# Fitting a minibinder to the helices of a RelE/StbE toxin

The starting design is an 89-residue minibinder that lays two of its helices against a helical face of its target, an mRNA interferase toxin of the RelE/StbE family from a type II toxin-antitoxin system.

Target sequence: MLIEWAPAARVQLRQITDYLSDRNPVAALELNRAIEASVLALSRRPHLYRPGRVIGTREMVVHPNYLVVYQVTDNIRVLSVVHARQRYPK

Starting design: SREELAKELVKAAGKYKKKDKFVYDIFYLIAKYLDEEIIRLALELLKSGKSPKEIQEELAKQDIKDKDHELIIEKWQSRMEDEERRRRQ

A model of the two together, with the target as the first chain:
């Protein structure tokens, strides 16, 4: 299965890592690597994680404070990267 | 070996651990995640007495298509520019 990133998800990841980098560059880089690695692993186990708040989506917890929201169709589509306490969908 | 160079880099960067934790953390990231050639260059420059700004500039010249390298160098550059601005105030 191919991994596709929605533009919004790329922007959200960049915003999170930019915010963290000013305070803790190690945590920022390690979070980025963990999210990228977890997303890549979805191709092997696309249904491992729980259903998301929106029908047809799933939530992957990659860090206590962050979720990856994704969809499984013919491919894996990463829809967003959000803080765990963030309300979505907006 | 890469592992030995990485340990040497972190040890050499130890002088920044209390002086400038951001710079120490950057060398830690270089040692942990970047390729042996970049670790070797960083170590060589650090041992030769180059400043963090000089080392950042030299590493930025490397044409590396590694996302980790790009992120590290971008954040280091931004920090150095902020520090330059603060010194002139």
């Amino acid at each position: 299965m191919l991994i596709e990133w929605a533009p919004a998800a790329r922007v959200q990841l960049r915003q999170i890592t930019d915010y963290l980098s000013d305070r803790n560059p190690v945590a920022a880089l390690e979070l980025n690597r963990a999210i990228e690695a977890s997303v890549l692993a979805l191709s092997r186990r696309p249904h491992l994680y729980r259903p998301g708040r929106v029908i047809g989506t799933r939530e992957m917890v990659v860090h206590p404070n962050y979720l990856v929201v994704y969809q499984v169709t013919d491919n894996i589509r990463v829809l967003s990267v959000v803080h765990a306490r963030q309300r979505y969908p907006k | 070996s890469r592992e030995e160079l990485a340990k040497e880099l972190v040890k050499a960067a130890g002088k920044y651990k209390k002086k400038d934790k951001f710079v120490y953390d950057i060398f830690y990231l270089i040692a942990k995640y970047l390729d042996e050639e970049i670790i070797r260059l960083a170590l060589e420059l650090l041992k030769s007495g180059k400043s963090p700004k000089e080392i950042q500039e030299e590493l930025a010249k490397q044409d590396i298509k590694d996302k980790d390298h790009e992120l590290i160098i971008e954040k280091w550059q931004s920090r150095m520019e902020d520090e330059e601005r603060r010194r002139r105030q």

Binder helix 2 covers target P25, V26 and L29 and reaches target E30. Binder helix 5 also touches target L29, with salt bridges to target R14, D18, R33 and E36 around it. All structures and binding effects here are model predictions, so experiments might show otherwise.

Each mutant is built on and compared with the baseline, the best design so far. Replacements always refer to the binder.

## Helix 2 and the nonpolar patch

Binder D25 rests against target P25 and V26. True or false: the D25E mutant is predicted to bind less tightly than the baseline.

Result: True, it is predicted to bind less tightly. The mutant has no reliable pose, so contacts cannot explain the loss. Since the charge is unchanged, the extra length may be the problem.

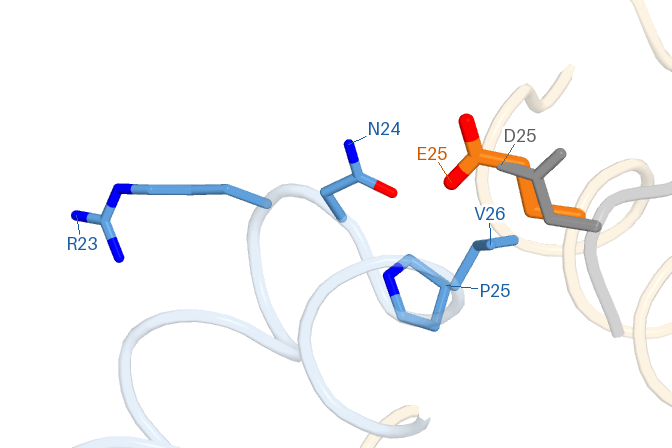
D25E beside target R23, N24, P25 and V26, with the old side chain gray, the new one orange and target residues blue. Throughout, dashed lines are the polar contacts of just the one model drawn; the text follows the consensus of the predictions, so the two can differ.

Binder F22 lies against target P25. Does F22L weaken predicted binding?

Result: Yes, the predicted loss is large, and the mutant cannot be placed with confidence. Aromatic rings often stack well on proline, and leucine may be a poor substitute for that flat face.

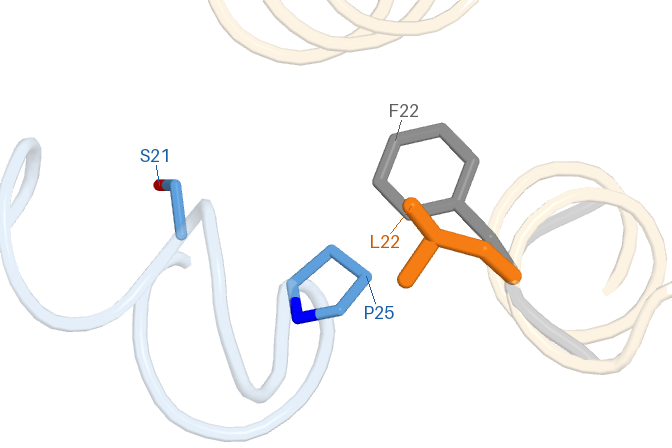
F22L, laid onto the earlier design's pose, near target S21 and P25.

Binder L29 touches target P25, V26 and L29, while binder Y33 touches target L29, E30 and R33 and hydrogen-bonds to that E30. Claim: the L29I+Y33E mutant is a better predicted binder than the baseline. Agree or disagree?

Result: Disagree; it is predicted to bind far worse. No dependable pose emerges. Glutamate could repel target E30, and isoleucine's branching could spoil the nonpolar fit, but the two effects cannot be separated.

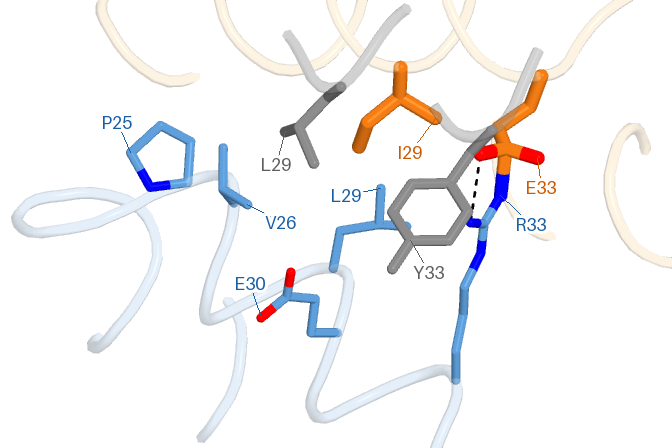
L29I+Y33E with target P25, V26, L29, E30 and R33.

## Along helix 5 and around target L29

Binder E74 forms a salt bridge with target R14. How does E74Y affect the computed thermodynamic favourability of binding?

Result: Computed favourability goes down. The mutant's position on the target is uncertain, but a neutral ring probably cannot make up for the lost charge pair.

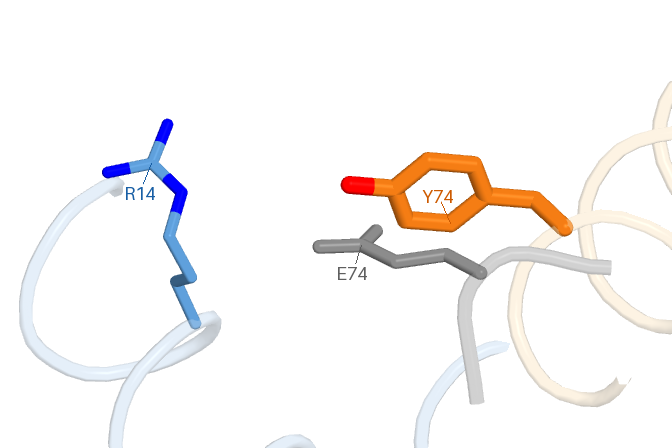
E74Y next to target R14.

Farther along helix 5, binder D82 has no lasting contact with the target. What is the predicted effect of D82R on binding?

Result: Positive, and this mutant becomes the baseline. R82 forms a salt bridge with target D22, while binder K75 gains packing and a hydrogen bond with target T17. Swapping an acid for a long, basic side chain likely suits this acidic stretch.

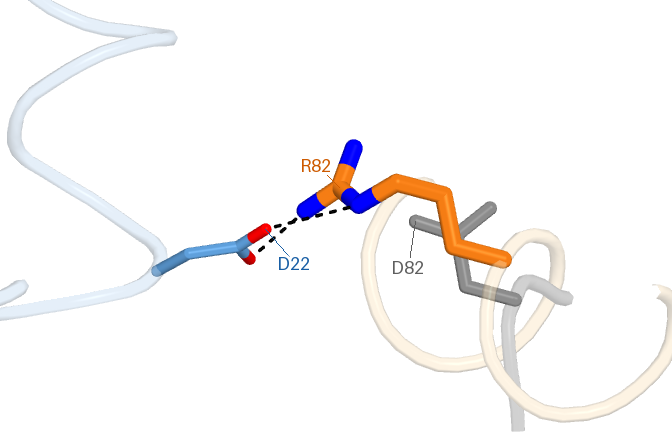
D82R near target D22, with the old binder laid onto the new pose.

In this baseline, binder L71 touches target L29 and N32. True or false: the L71I mutant is expected to bind less tightly.

Result: False; predicted binding is roughly equal, and the baseline keeps leucine. I71 still touches target L29 but not N32. Binder D68 loses contact with target L29, binder K75 leaves target T17, and binder K67 comes near the like-charged target R10. These shifts apparently cost little, perhaps because position 71 keeps its hydrophobic contact.

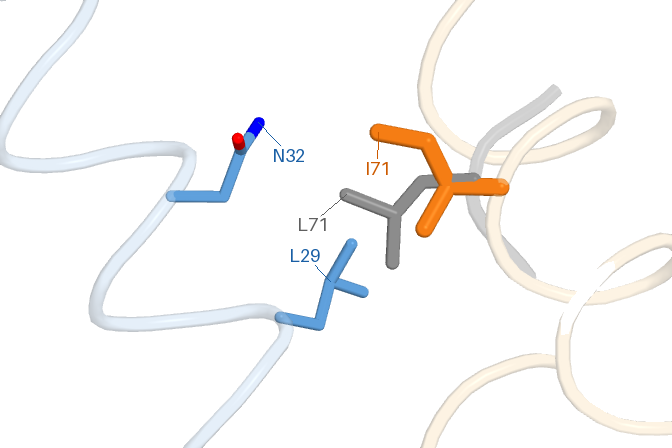
L71I with target L29 and N32.

Binder L29 sits on target P25, V26 and L29. Binder D68 touches target L29 and R33, forming a salt bridge with the latter. Does L29A+D68S weaken modelled binding?

Result: Yes, modelled binding is much weaker, with no trustworthy pose to inspect. Alanine removes hydrophobic bulk and serine removes a charge, so either or both could be responsible.

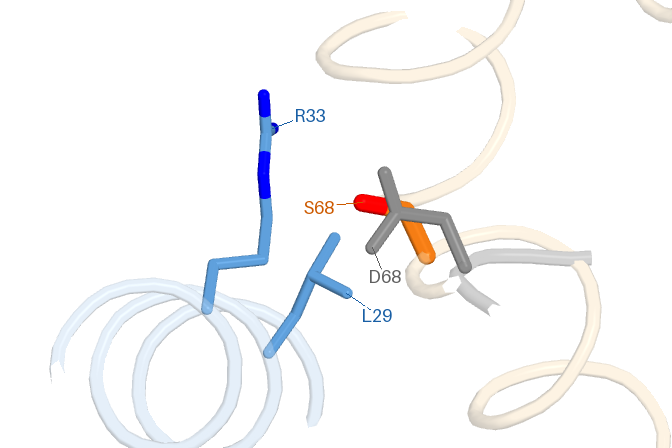
The D68S replacement of the double mutant, beside target L29 and R33.

## The charged flanks

Binder S78 makes no steady contact with the target, and binder R82 pairs with target D22. Claim: the S78R+R82K mutant is a better predicted binder than the baseline. Agree or disagree?

Result: Agree, it is predicted to bind better, and both replacements carry forward. R78 lies against target D18 and forms salt bridges with target D18 and D22, while K82 keeps the pairing with D22. The new contacts suggest a role for R78, though this mutant does not isolate it.

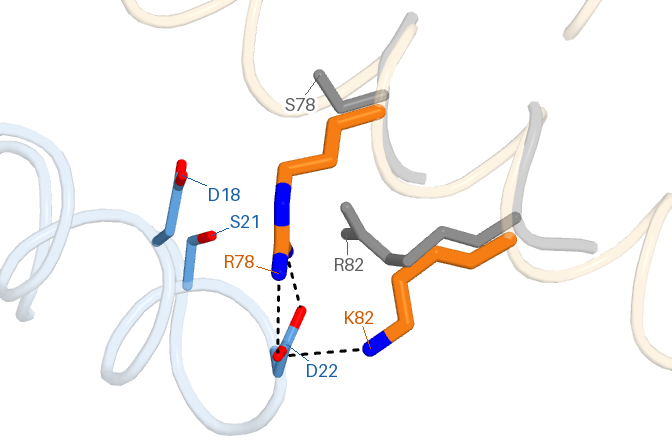
S78R+R82K with target D18, S21 and D22.

Binder K75 touches target T17 and S21, hydrogen-bonds to that threonine and pairs with target D18, but also sits near the positive target R14. How does K75E affect the computed favourability of binding?

Result: Computed favourability drops sharply. E75 touches only target S21. Binder R78 also loses its bridge to target D22, and binder D68 its contact with target L29. Complementing target D18 seems to matter more here than avoiding target R14.

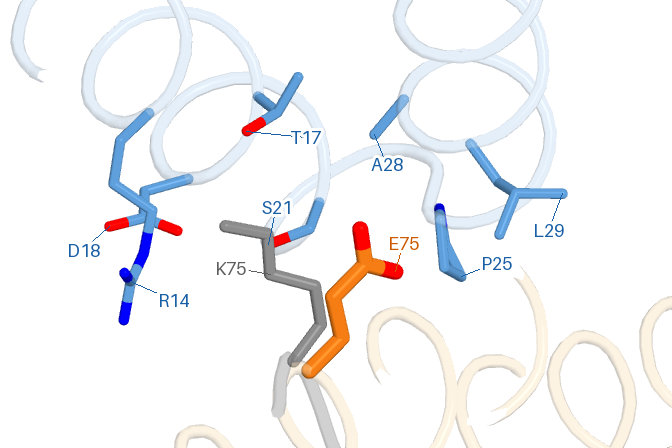
K75E among target R14, T17, D18, S21, P25, A28 and L29.

Binder R78 spans target D18 and D22. What is the predicted effect of R78N on binding?

Result: Negative, and strongly so. N78 holds no steady target contact, and binder D68 slips off target L29. Asparagine is shorter and uncharged, which supports the idea that arginine's reach and charge drove the earlier gain.

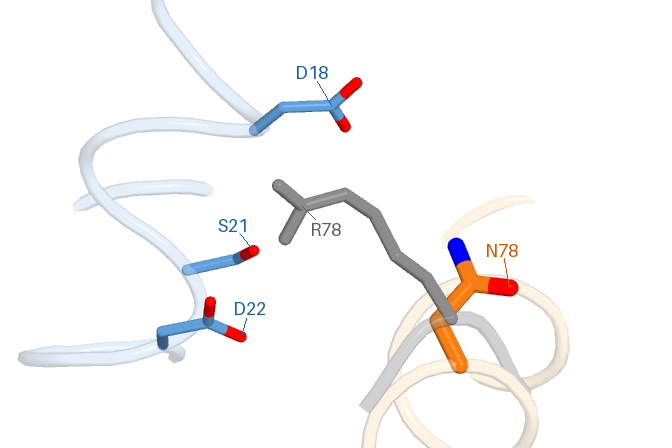
R78N near target D18, S21 and D22.

Binder E74 is still paired with target R14. True or false: the E74W mutant is predicted to bind less tightly than the baseline.

Result: True, and the predicted loss is large. W74 leans on target R14 and D18, but the salt bridge is gone. Binder R78 loses its packing against target D18 and its bridge to D22, and binder D68 leaves target L29. As with tyrosine, aromatic surface appears to be a poor trade for negative charge.

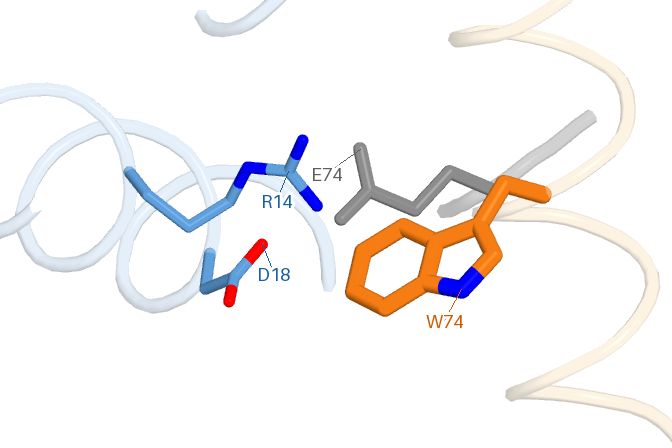
E74W beside target R14 and D18.

Over on helix 2, binder K32 forms a salt bridge with target E30. Does K32Q weaken predicted binding?

Result: Yes, predicted binding is far weaker. Q32 finds no steady partner on the target. With no other contacts changing, the missing charge pair is the likely cause.

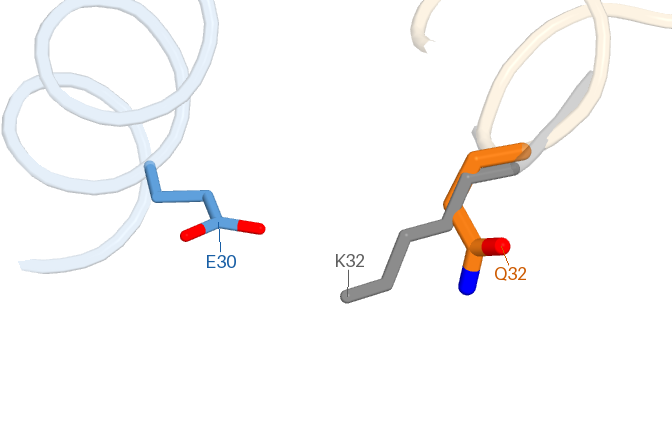
K32Q next to target E30.

## The centre and its surroundings

Binder L71 sits against target L29 and N32. Claim: the L71F mutant is a better predicted binder than the baseline. Agree or disagree?

Result: Agree, it is predicted to bind better and becomes the baseline. F71 keeps both contacts and adds target T17 and A28. The larger ring probably fills space that neither leucine nor isoleucine reaches.

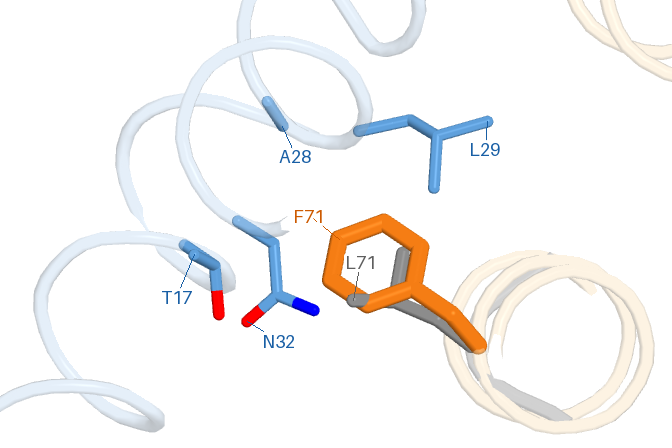
L71F among target T17, A28, L29 and N32.

Binder F22 rests on target P25, and binder K82 pairs with target D22. How does F22M+K82T affect the computed favourability of binding?

Result: Computed favourability goes down. M22 touches target D22 and P25, while T82 has no lasting target contact. The cost could come from losing the ring, the salt bridge or both.

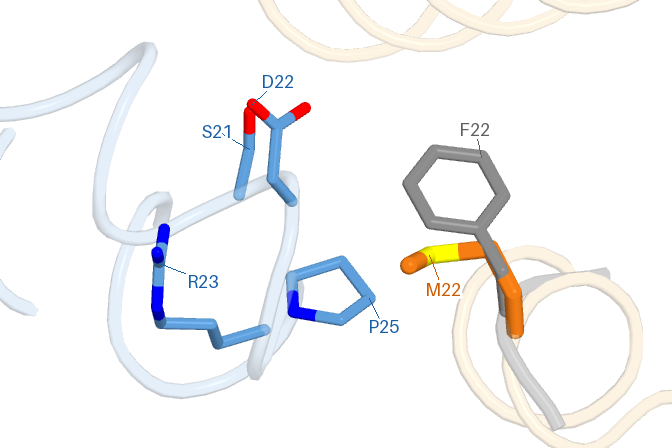
The F22M replacement of the double mutant, with target S21, D22, R23 and P25.

Binder K75 still lies along target T17 and S21, with a hydrogen bond to the former and a salt bridge to target D18. What is the predicted effect of K75H on binding?

Result: Negative. H75 touches all three residues and hydrogen-bonds to target D18, but loses the salt bridge and the hydrogen bond to target T17. A mostly neutral histidine probably complements the acid less well than lysine does.

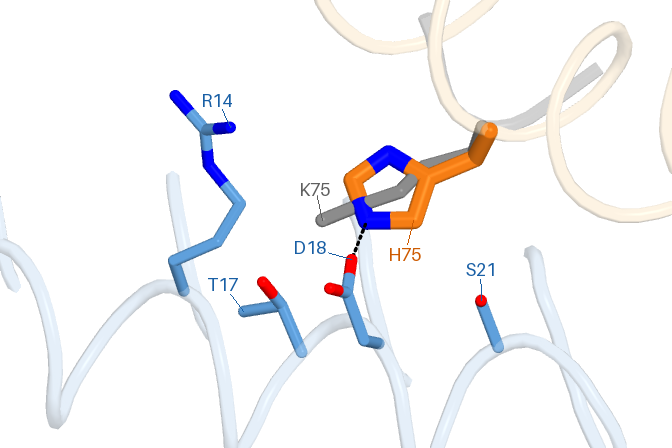
K75H with target R14, T17, D18 and S21.

Binder D68 touches target L29 and pairs with target R33. True or false: the D68E mutant is expected to bind less tightly than the baseline.

Result: False; predicted binding is about equal, and aspartate stays. E68 makes the same contacts, suggesting that this site has room for either acid.

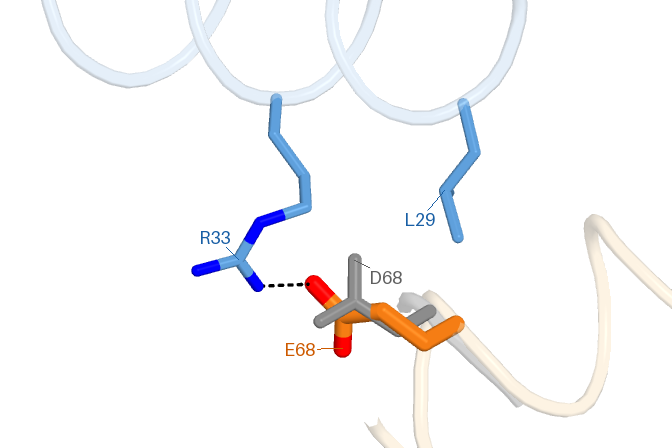
D68E beside target L29 and R33.

## What this target wants from a binder

The best design in the series carries L71F+S78R+D82K relative to the start. It is predicted to bind far better than the starting design, and its interface is modelled with confidence.

Final design: SREELAKELVKAAGKYKKKDKFVYDIFYLIAKYLDEEIIRLALELLKSGKSPKEIQEELAKQDIKDKDHEFIIEKWQRRMEKEERRRRQ

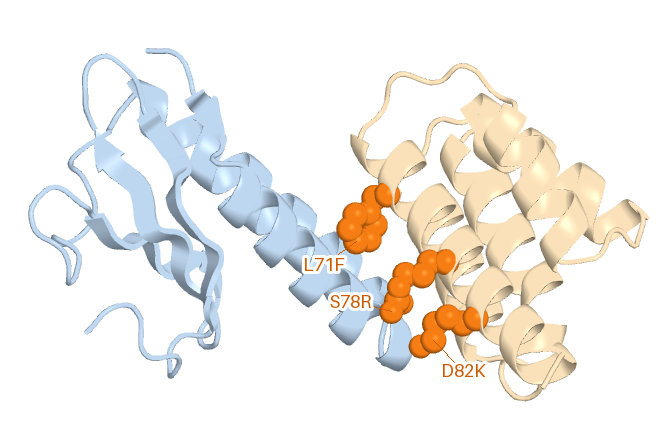
The whole final complex, with the target pale blue, the binder pale orange and side chains that differ from the start as orange spheres.

The predictions favour a snug nonpolar centre. Binder F22, D25, Y28, L29, Y33 and I72 cover target P25, V26 and L29, and phenylalanine at binder position 71 extends that cover to target T17 and A28. They also favour keeping the ring at binder position 22 and the shorter acid at 25. Binder L29 and Y33 look worth keeping, though they are changed only in double mutants.

Around that centre, the predictions favour matched charges. Target D18 and D22 suit long, basic side chains at binder positions 75, 78 and 82, with binder R79 adding a hydrogen bond to the backbone of target D22. Target E30 suits lysine at binder position 32, target R14 suits glutamate at 74, and target R33 accepts either acid at 68.

The replacements to avoid, on these predictions, are those that put an acid opposite target D18 or trade a salt bridge for a neutral side chain, even a large one that still touches the target.